Client: The target is a NUDIX hydrolase from Spirochaetota.

Target sequence: MRSDDQGCVKTTVGALVESDGKLLLERRNHEPFYDHWCIPGGHIDFGETVEHALIREVREETGLQVINYSFFNYFTEYYPDLNWHAVALIFVVYTTGHLKQQQDEVKELRWFNRQEMHPLSFAFEHRRIVGSFYGD

Starting minibinder: NIPELMDRMLRLIDEGDEEAFLELWAEYYDELYAAMPEEDKRAMEASGNVVEYVKEWVRRRRRQ

Predicted starting complex, target first:
């Protein structure tokens, strides 16, 4: 008998929060990919629309309020050793308000220009996602 | 509190003070959201341009 979670493909949202030529990244304070960088985002909850999840995750993690967004692309994230299989729905997001770290699962929030991202270790497929945003 | 908030928002919209409007809306987002009918919440979130939806929603509800 397998659990209801066995072999399920998850759906997540991710936000390319862009401001003044920089992207907002968060440093993870939990497994998997502890201490790695990622774009803001998370799981879509049961009963939740994609759009609500996007706006909610950005506000919960960063304190910023979404003013508009557009769909960018989707990415498969498959890491069987981590028991992780997800479709990440990625949006370009513009925000207002003041940056405020609000969750224990986030060690740090920081704005990076493209060059500053080179030495970073990224979680999941997020280096490829960021590279795609810049046309790489 | 919500009627007063919406009146403040409408004044800023009419004055074209985008920066002040955004600050007010971001500060009181949770209260405004809780006061919106469910249909309007869904439409706002799905619009792609959340802030412009909110401005139009405020105009309709306060200029009557």
């Amino acid at each position: 008998m397998r659990s209801d979670d066995q072999g399920c493909v998850k759906t997540t949202v991710g936000a390319l929060v862009e401001s003044d030529g920089k992207l907002l990244l968060e440093r993870r304070n939990h497994e998997p990919f502890y201490d790695h960088w990622c774009i803001p985002g998370g799981h879509i909850d049961f009963g939740e629309t994609v759009e609500h999840a996007l706006i909610r995750e950005v506000r919960e993690e960063t304190g910023l309020q979404v003013i508009n967004y557009s769909f960018f692309n989707y990415f498969t994230e498959y890491y069987p050793d981590l028991n992780w299989h997800a479709v990440a729905l990625i949006f370009v997001v513009y925000t207002t308000g003041h940056l405020k770290q609000q969750q224990d699962e986030v060690k740090e929030l920081r704005w990076f220009n493209r060059q500053e991202m080179h030495p970073l270790s990224f979680a999941f497929e997020h280096r490829r996602i960021v590279g795609s945003f810049y046309g790489d | 509190n919500i009627p007063e908030l919406m009146d403040r928002m409408l004044r800023l919209i009419d004055e074209g003070d985008e920066e002040a409007f955004l600050e007010l809306w971001a500060e009181y987002y949770d209260e405004l959201y809780a006061a919106m009918p469910e249909e309007d919440k869904r439409a706002m979130e799905a619009s792609g341009n959340v802030v412009e939806y909110v401005k139009e929603w405020v105009r309709r509800r306060r200029r009557q």

Consultant: Every structure and binding outcome discussed here is a computational prediction, not a measurement.

Client: What happens if the binder takes Leu22 to Asp, Glu45 to Tyr and Val51 to Ile?

Consultant: Predicted binding is greatly reduced. In the starting design, binder Leu22 rests against target Thr96, and binder Val51 against target Ile67. Glu45, in the binder's third helix, lies against target His52 and Ile55 and makes a backbone hydrogen bond to target Tyr69. The variant cannot be placed reliably on the target, and no single substitution can be blamed. The starting sequence remains the working design.

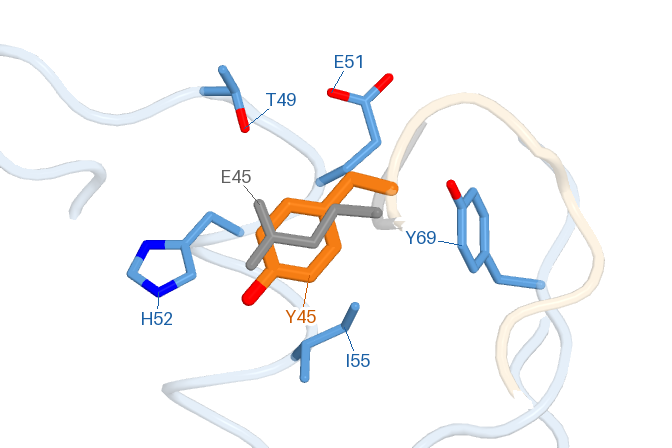
Binder Glu45 to Tyr near target His52, Ile55 and Tyr69, with the old side chain gray, the new one orange and target residues blue. Each close-up shows one of several predicted models, with close polar atoms joined by dashes; the discussion ignores those that don't recur across predictions.

Client: What about Tyr29 to Phe?

Consultant: This variant is predicted to bind worse. Either ring, projecting from the binder's second helix, lies against target Arg59 and Gln65, so the contacts don't explain the loss. The tyrosine hydroxyl may simply suit those polar neighbors.

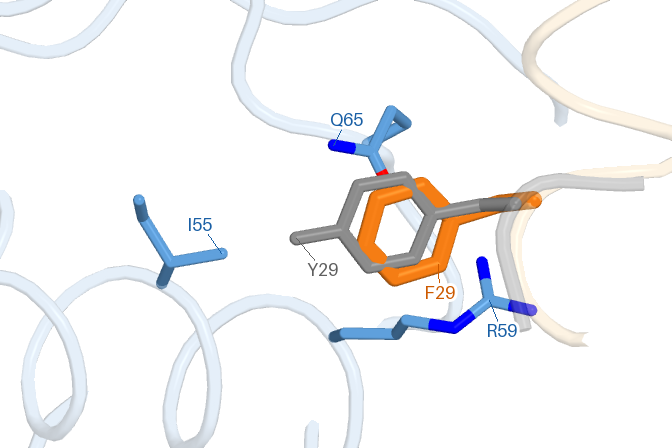
Binder Tyr29 to Phe, with target Ile55, Arg59 and Gln65.

Client: And Glu45 to Val on its own?

Consultant: That is expected to reduce affinity sharply. Glutamate reaches target His52 and Ile55, whereas the valine variant has no dependable bound arrangement. A short, branched, nonpolar side chain may lack the reach and polarity for this partly polar patch.

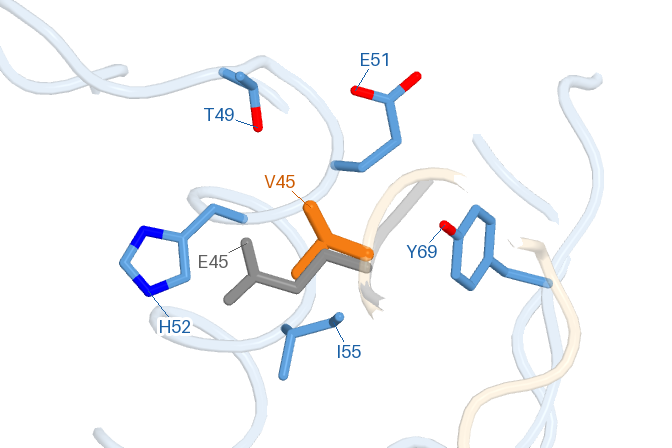
Binder Glu45 to Val beside target His52, Ile55 and Tyr69.

Client: How do Tyr29 to Glu, Asp30 to Asn and Glu45 to Arg fare together?

Consultant: They are predicted to be very harmful, and the binder's placement becomes uncertain. Binder Asp30 ordinarily forms a salt bridge with target Arg59, which neutral asparagine cannot do. The binder also loses its ring at position 29 and reverses its charge at 45, so any of the three could contribute.

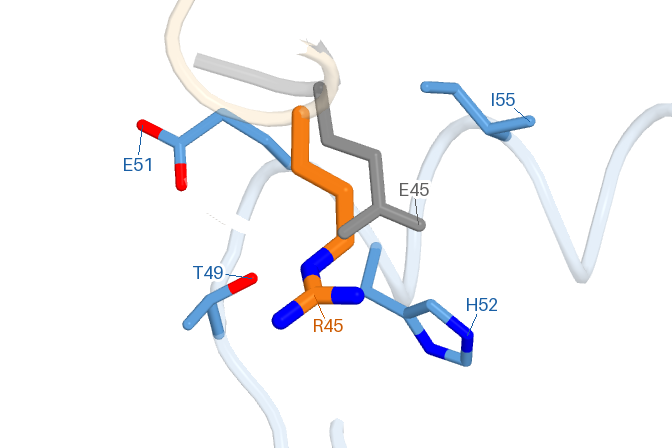
Binder Glu45 to Arg, overlaid on the working design's pose, near target Glu51, His52 and Ile55.

Client: Suppose the substitutions are Ala26 to Gly, Glu45 to Asp and Gly48 to Ala.

Consultant: The variant is predicted to bind far worse, with no trustworthy model of the complex. Binder Ala26 only grazes the target, but Gly48, in a binder loop, hydrogen-bonds backbone to backbone with target Tyr69. Alanine might strain that loop, glycine might loosen the second helix, and aspartate shortens the reach of position 45. These effects can't be separated here.

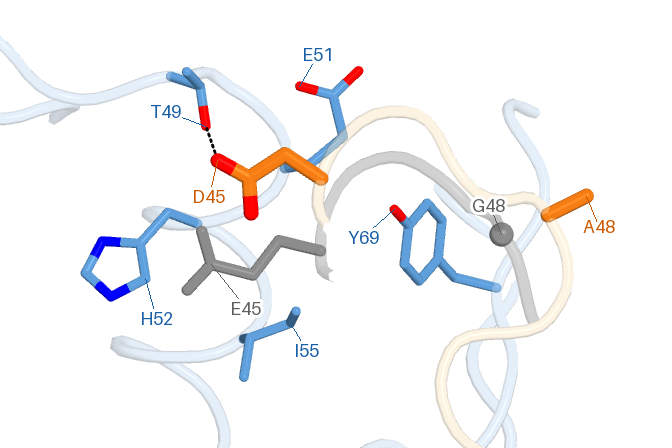
Binder Glu45 to Asp and Gly48 to Ala, with target His52, Ile55 and Tyr69.

Client: What comes of Leu22 to Lys, Val50 to Leu and Val51 to Leu?

Consultant: Predicted binding is improved, and this becomes the working design. Positions 50 and 51, in the binder's fourth helix, keep their backbone hydrogen bonds with target Ile67. Binder Leu50 now also reaches target Ile55 and Tyr69, while position 51 loses its packing against target Ile67 in this model. Binder Lys22 touches that isoleucine as well as target Thr96. The longer Leu50 plausibly covers nonpolar surface that valine misses, but the gain belongs to the three substitutions together.

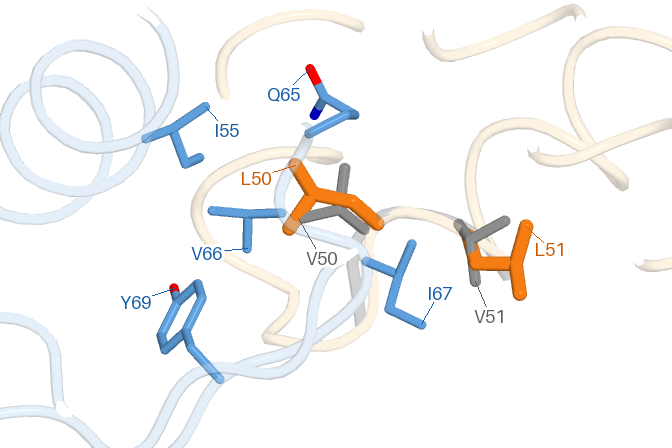
Binder Val50 to Leu and Val51 to Leu, with target Ile55, Ile67 and Tyr69.

Client: What does Tyr33 to His do?

Consultant: It leaves predicted binding essentially unchanged and is not carried forward. Binder Tyr33 hydrogen-bonds to target His52 in the starting model, but only brushes it in the working design. Histidine does likewise, so there seems little to lose.

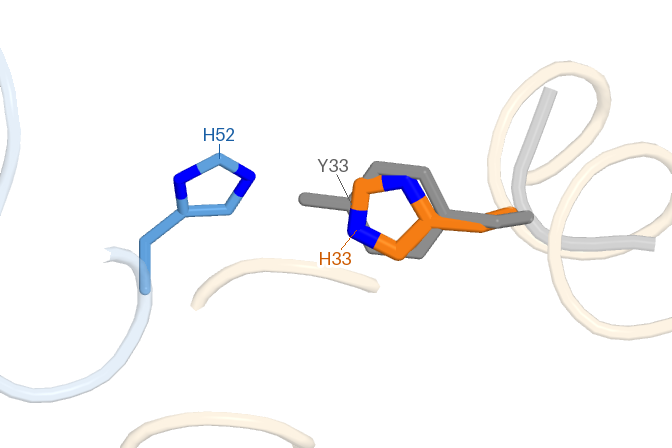
Binder Tyr33 to His beside target His52.

Client: And Trp25 to Tyr?

Consultant: This variant is predicted to bind better and becomes the working design. Tryptophan, in the binder's second helix, lies against target Gln65 and Ile67. Tyrosine keeps both contacts, adds target Val66 and Thr96, and hydrogen-bonds to the Val66 backbone. A smaller ring tipped with a hydroxyl seems to suit this strand, even though binder Lys22 loses contact with target Ile67, and binder Tyr29 with target Arg59.

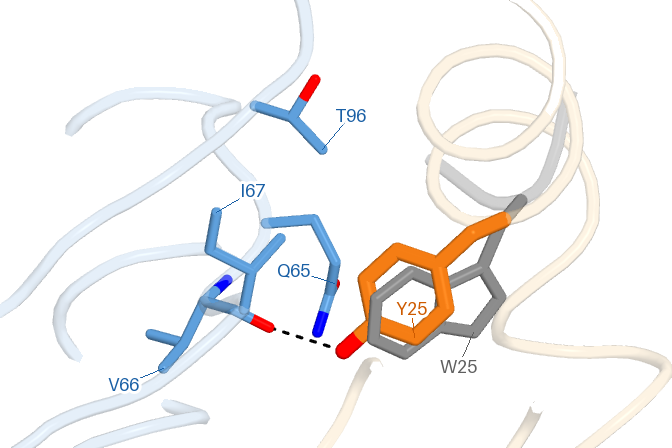
Binder Trp25 to Tyr among target Gln65, Val66, Ile67 and Thr96.

Client: How does Tyr29 to Ser compare with that design?

Consultant: Predicted binding is reduced. Serine keeps the contact with target Gln65 and even adds a hydrogen bond to it. However, binder Tyr25 loses its hydrogen bond to target Val66 and its packing against Val66 and Thr96. The ring at position 29, one helical turn away, may help hold Tyr25 in place.

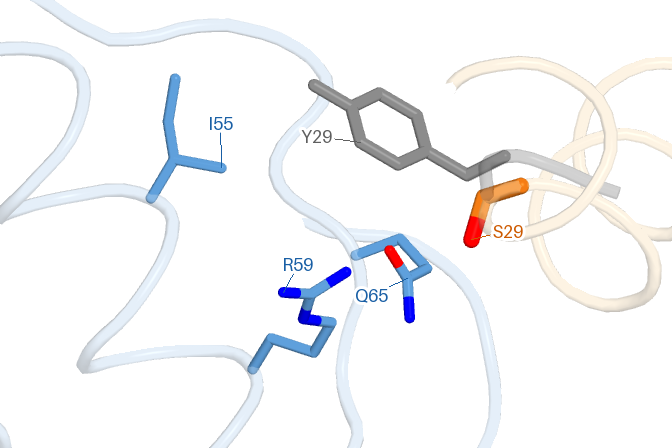
Binder Tyr29 to Ser, with target Ile55, Arg59 and Gln65.

Client: What about Glu45 to Lys?

Consultant: It is predicted to be harmful. The backbone hydrogen bond to target Tyr69 survives, but lysine leaves target His52 and Ile55 for Glu51, perhaps drawn by the opposite charge. Binder Tyr25 also loses packing against target Val66 and Thr96. New contacts from binder Leu50 to target Val66 and Ile67 apparently don't compensate.

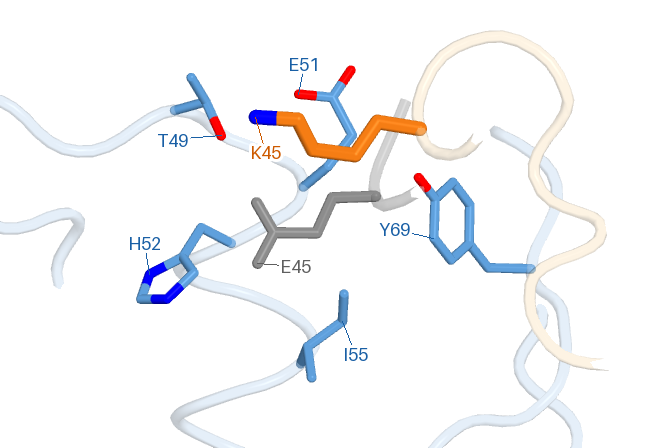
Binder Glu45 to Lys near target Glu51, His52 and Ile55.

Client: Take Glu45 to Gln, Ala46 to Met and Gly48 to Ser together.

Consultant: They are expected to reduce affinity greatly. Binder Gln45 trades target His52 and Ile55 for a hydrogen bond with target Thr49. Binder Met46 finds no lasting partner, while Ser48 keeps the backbone bond with target Tyr69. Leaving the His52 and Ile55 patch may be costly, although this variant doesn't isolate that change.

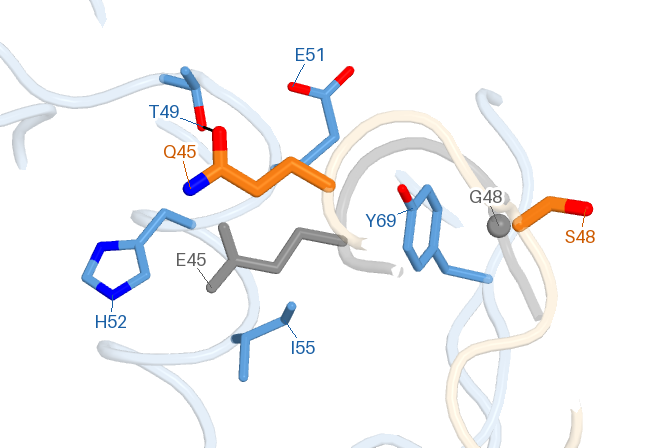
Binder Glu45 to Gln and Gly48 to Ser, with target Thr49, His52, Ile55 and Tyr69.

Client: And Ala46 to Gln alone?

Consultant: That is predicted to be harmless but of no clear benefit, so alanine stays. Alanine lies at the fringe of target Glu51 and Tyr69, and the longer glutamine settles against Glu51. A contact between two flexible polar side chains may be worth little.

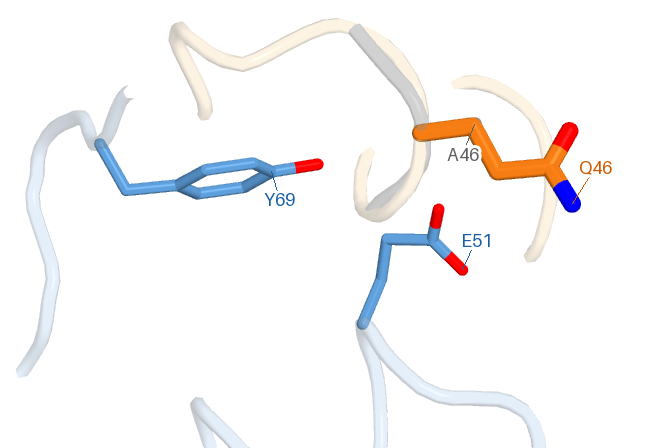
Binder Ala46 to Gln beside target Glu51 and Tyr69.

Client: What follows from Glu45 to Tyr, Leu50 to Ala and Leu51 to Lys?

Consultant: Predicted binding is severely reduced, and no convincing complex emerges. In the working design, binder Leu50 covers target Ile55 and Tyr69, and binder Leu51 now rests against target Ile67. Alanine is probably too short for the first role, and lysine brings a charge to the second. With Glu45 also replaced, the cause remains open.

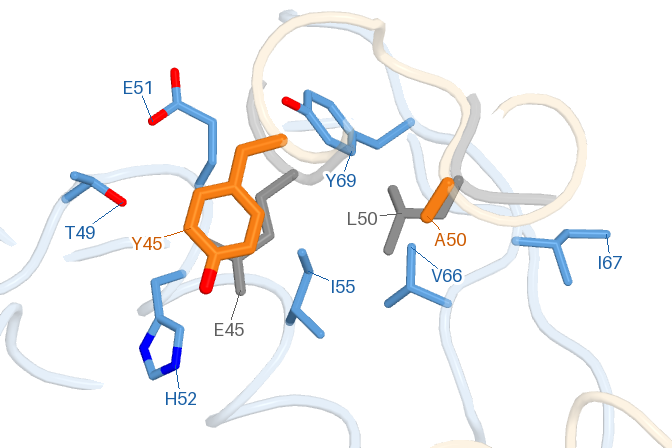
Binder Glu45 to Tyr and Leu50 to Ala, overlaid on the working design's pose, with target His52, Ile55, Ile67 and Tyr69.

Client: How about Asn49 to Tyr?

Consultant: Predicted binding is about the same, and the working design keeps asparagine. This binder loop residue sits against target Asn68, whereas tyrosine only skims target Ile67 and Asn68. Elsewhere, binder Ala26 gains a backbone hydrogen bond to target Arg59. Either the changes offset each other or the asparagine contact may matter little.

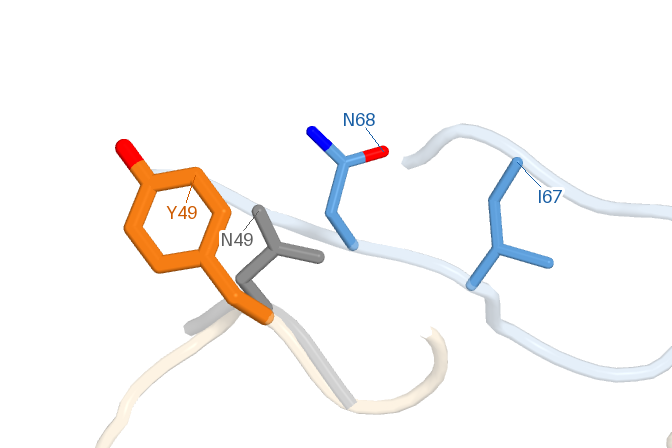
Binder Asn49 to Tyr beside target Ile67 and Asn68.

Client: What is the result of Lys22 to Gln, Tyr25 to Val and Glu45 to Tyr?

Consultant: The variant is predicted to bind much worse, and its position on the target is unresolved. Valine lacks the ring and hydroxyl that binder Tyr25 presents to the target strand around Val66. Binder Lys22's contact with target Thr96 and Glu45's with target His52 and Ile55 are also at stake, so the loss can't be assigned to one substitution.

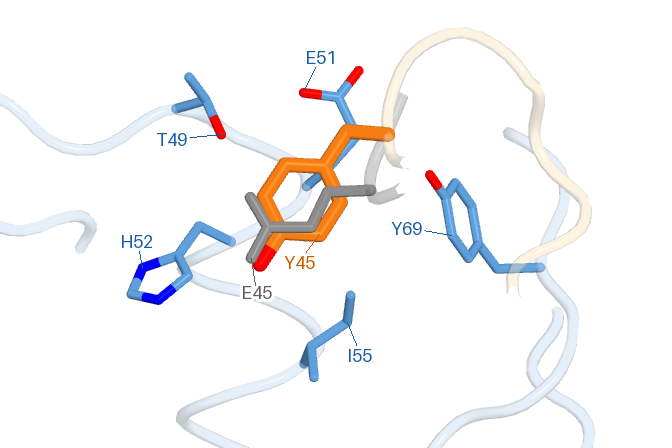
Binder Glu45 to Tyr, with target Glu51, His52, Ile55 and Tyr69.

Client: And Asp30 to Tyr, Tyr33 to Gln and Ala46 to Phe?

Consultant: Together they are predicted to be very harmful. Binder Tyr30 still touches target Arg59, but the salt bridge is gone. Binder Gln33 stays marginal, while Phe46 gains packing against target Glu51 and a backbone hydrogen bond to target Tyr69. Among other shifts, binder Tyr25 loses packing with target Val66, and binder Asn49 with target Asn68. The missing charge pair is a plausible cause, though no variant tests it alone.

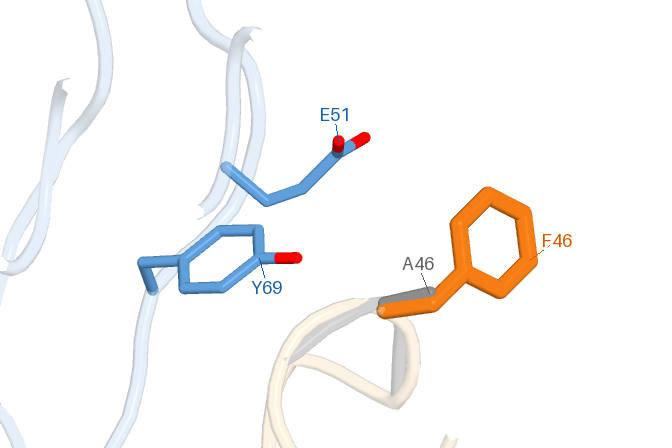
Binder Ala46 to Phe beside target Glu51 and Tyr69.

Client: What does Glu45 to His do?

Consultant: It is expected to reduce affinity. Histidine keeps the contacts with target His52, Ile55 and Tyr69, and the binder's second helix even gains some, so contacts don't account for the result. Glutamate's negative charge, together with its length and flexibility, may be what matters.

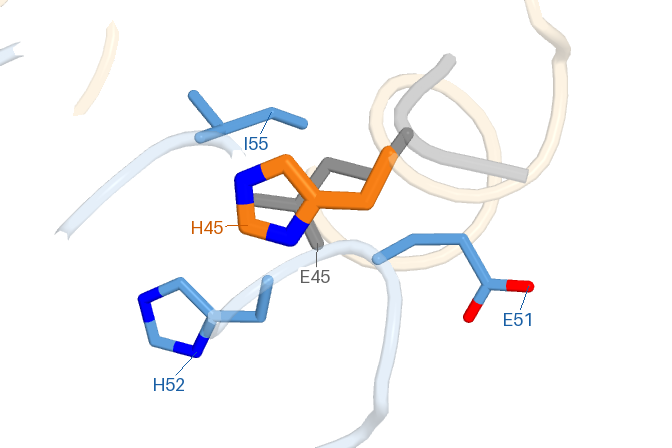
Binder Glu45 to His near target Glu51, His52 and Ile55.

Client: How do Glu45 to Thr, Asn49 to Gln and Leu50 to Phe fare?

Consultant: Predicted binding is greatly reduced. Binder Thr45 touches target Glu51 in place of His52 and Ile55. Binder Gln49 still meets target Asn68, and binder Phe50 keeps leucine's contacts while adding packing against target Ile67. Meanwhile binder Tyr25 loses packing with target Val66 and Thr96. The short threonine or the bulky phenylalanine could be shifting the binder, but their effects are entangled.

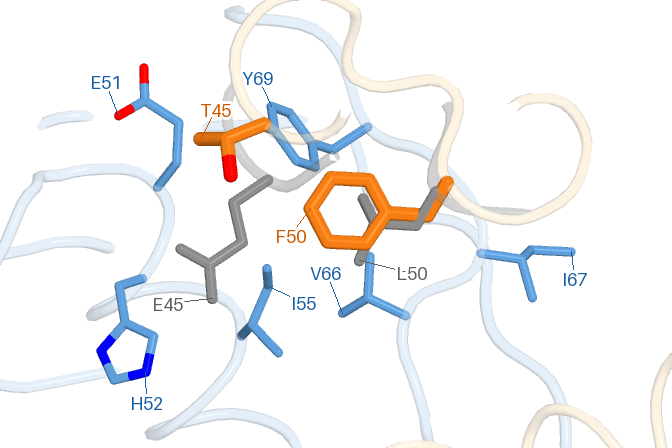
Binder Leu50 to Phe and Glu45 to Thr, with target Glu51, His52, Ile55, Ile67 and Tyr69.

Client: Which design comes out best overall?

Consultant: The working design carrying Leu22 to Lys, Trp25 to Tyr, Val50 to Leu and Val51 to Leu. It is predicted to bind far better than the start, and its interface is modelled with confidence.

Final sequence: NIPELMDRMLRLIDEGDEEAFKELYAEYYDELYAAMPEEDKRAMEASGNLLEYVKEWVRRRRRQ

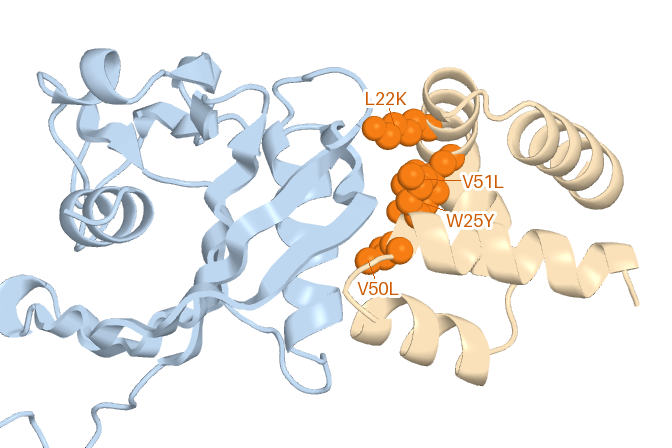
The whole final complex, with the target pale blue, the binder pale orange and side chains that differ from the start as orange spheres.

Client: So what does this target want from a binder?

Consultant: The predictions favor backbone pairing with the target's strand residues, from binder Gly48 to target Tyr69 and from binder positions 50 and 51 to target Ile67. Around those bonds they favor nonpolar packing, with leucine at 50 reaching target Ile55 and Tyr69, although its benefit is seen only alongside binder Leu51 and Lys22.

On the binder's second helix, they favor tyrosine at 25 to hydrogen-bond with the target Val66 backbone, tyrosine at 29 against target Gln65, and probably aspartate at 30 to pair with target Arg59. On the third helix, they favor glutamate at 45 against target His52 and Ile55.

They argue against replacing that glutamate: valine, lysine and histidine each reduce predicted binding alone, as does every combination that changes it. Phenylalanine and serine at 29 are also disfavored. Binder positions 33, 46 and 49 tolerate the single substitutions tried, without predicted gain, and new contacts often fail to make up for disturbing the central ones.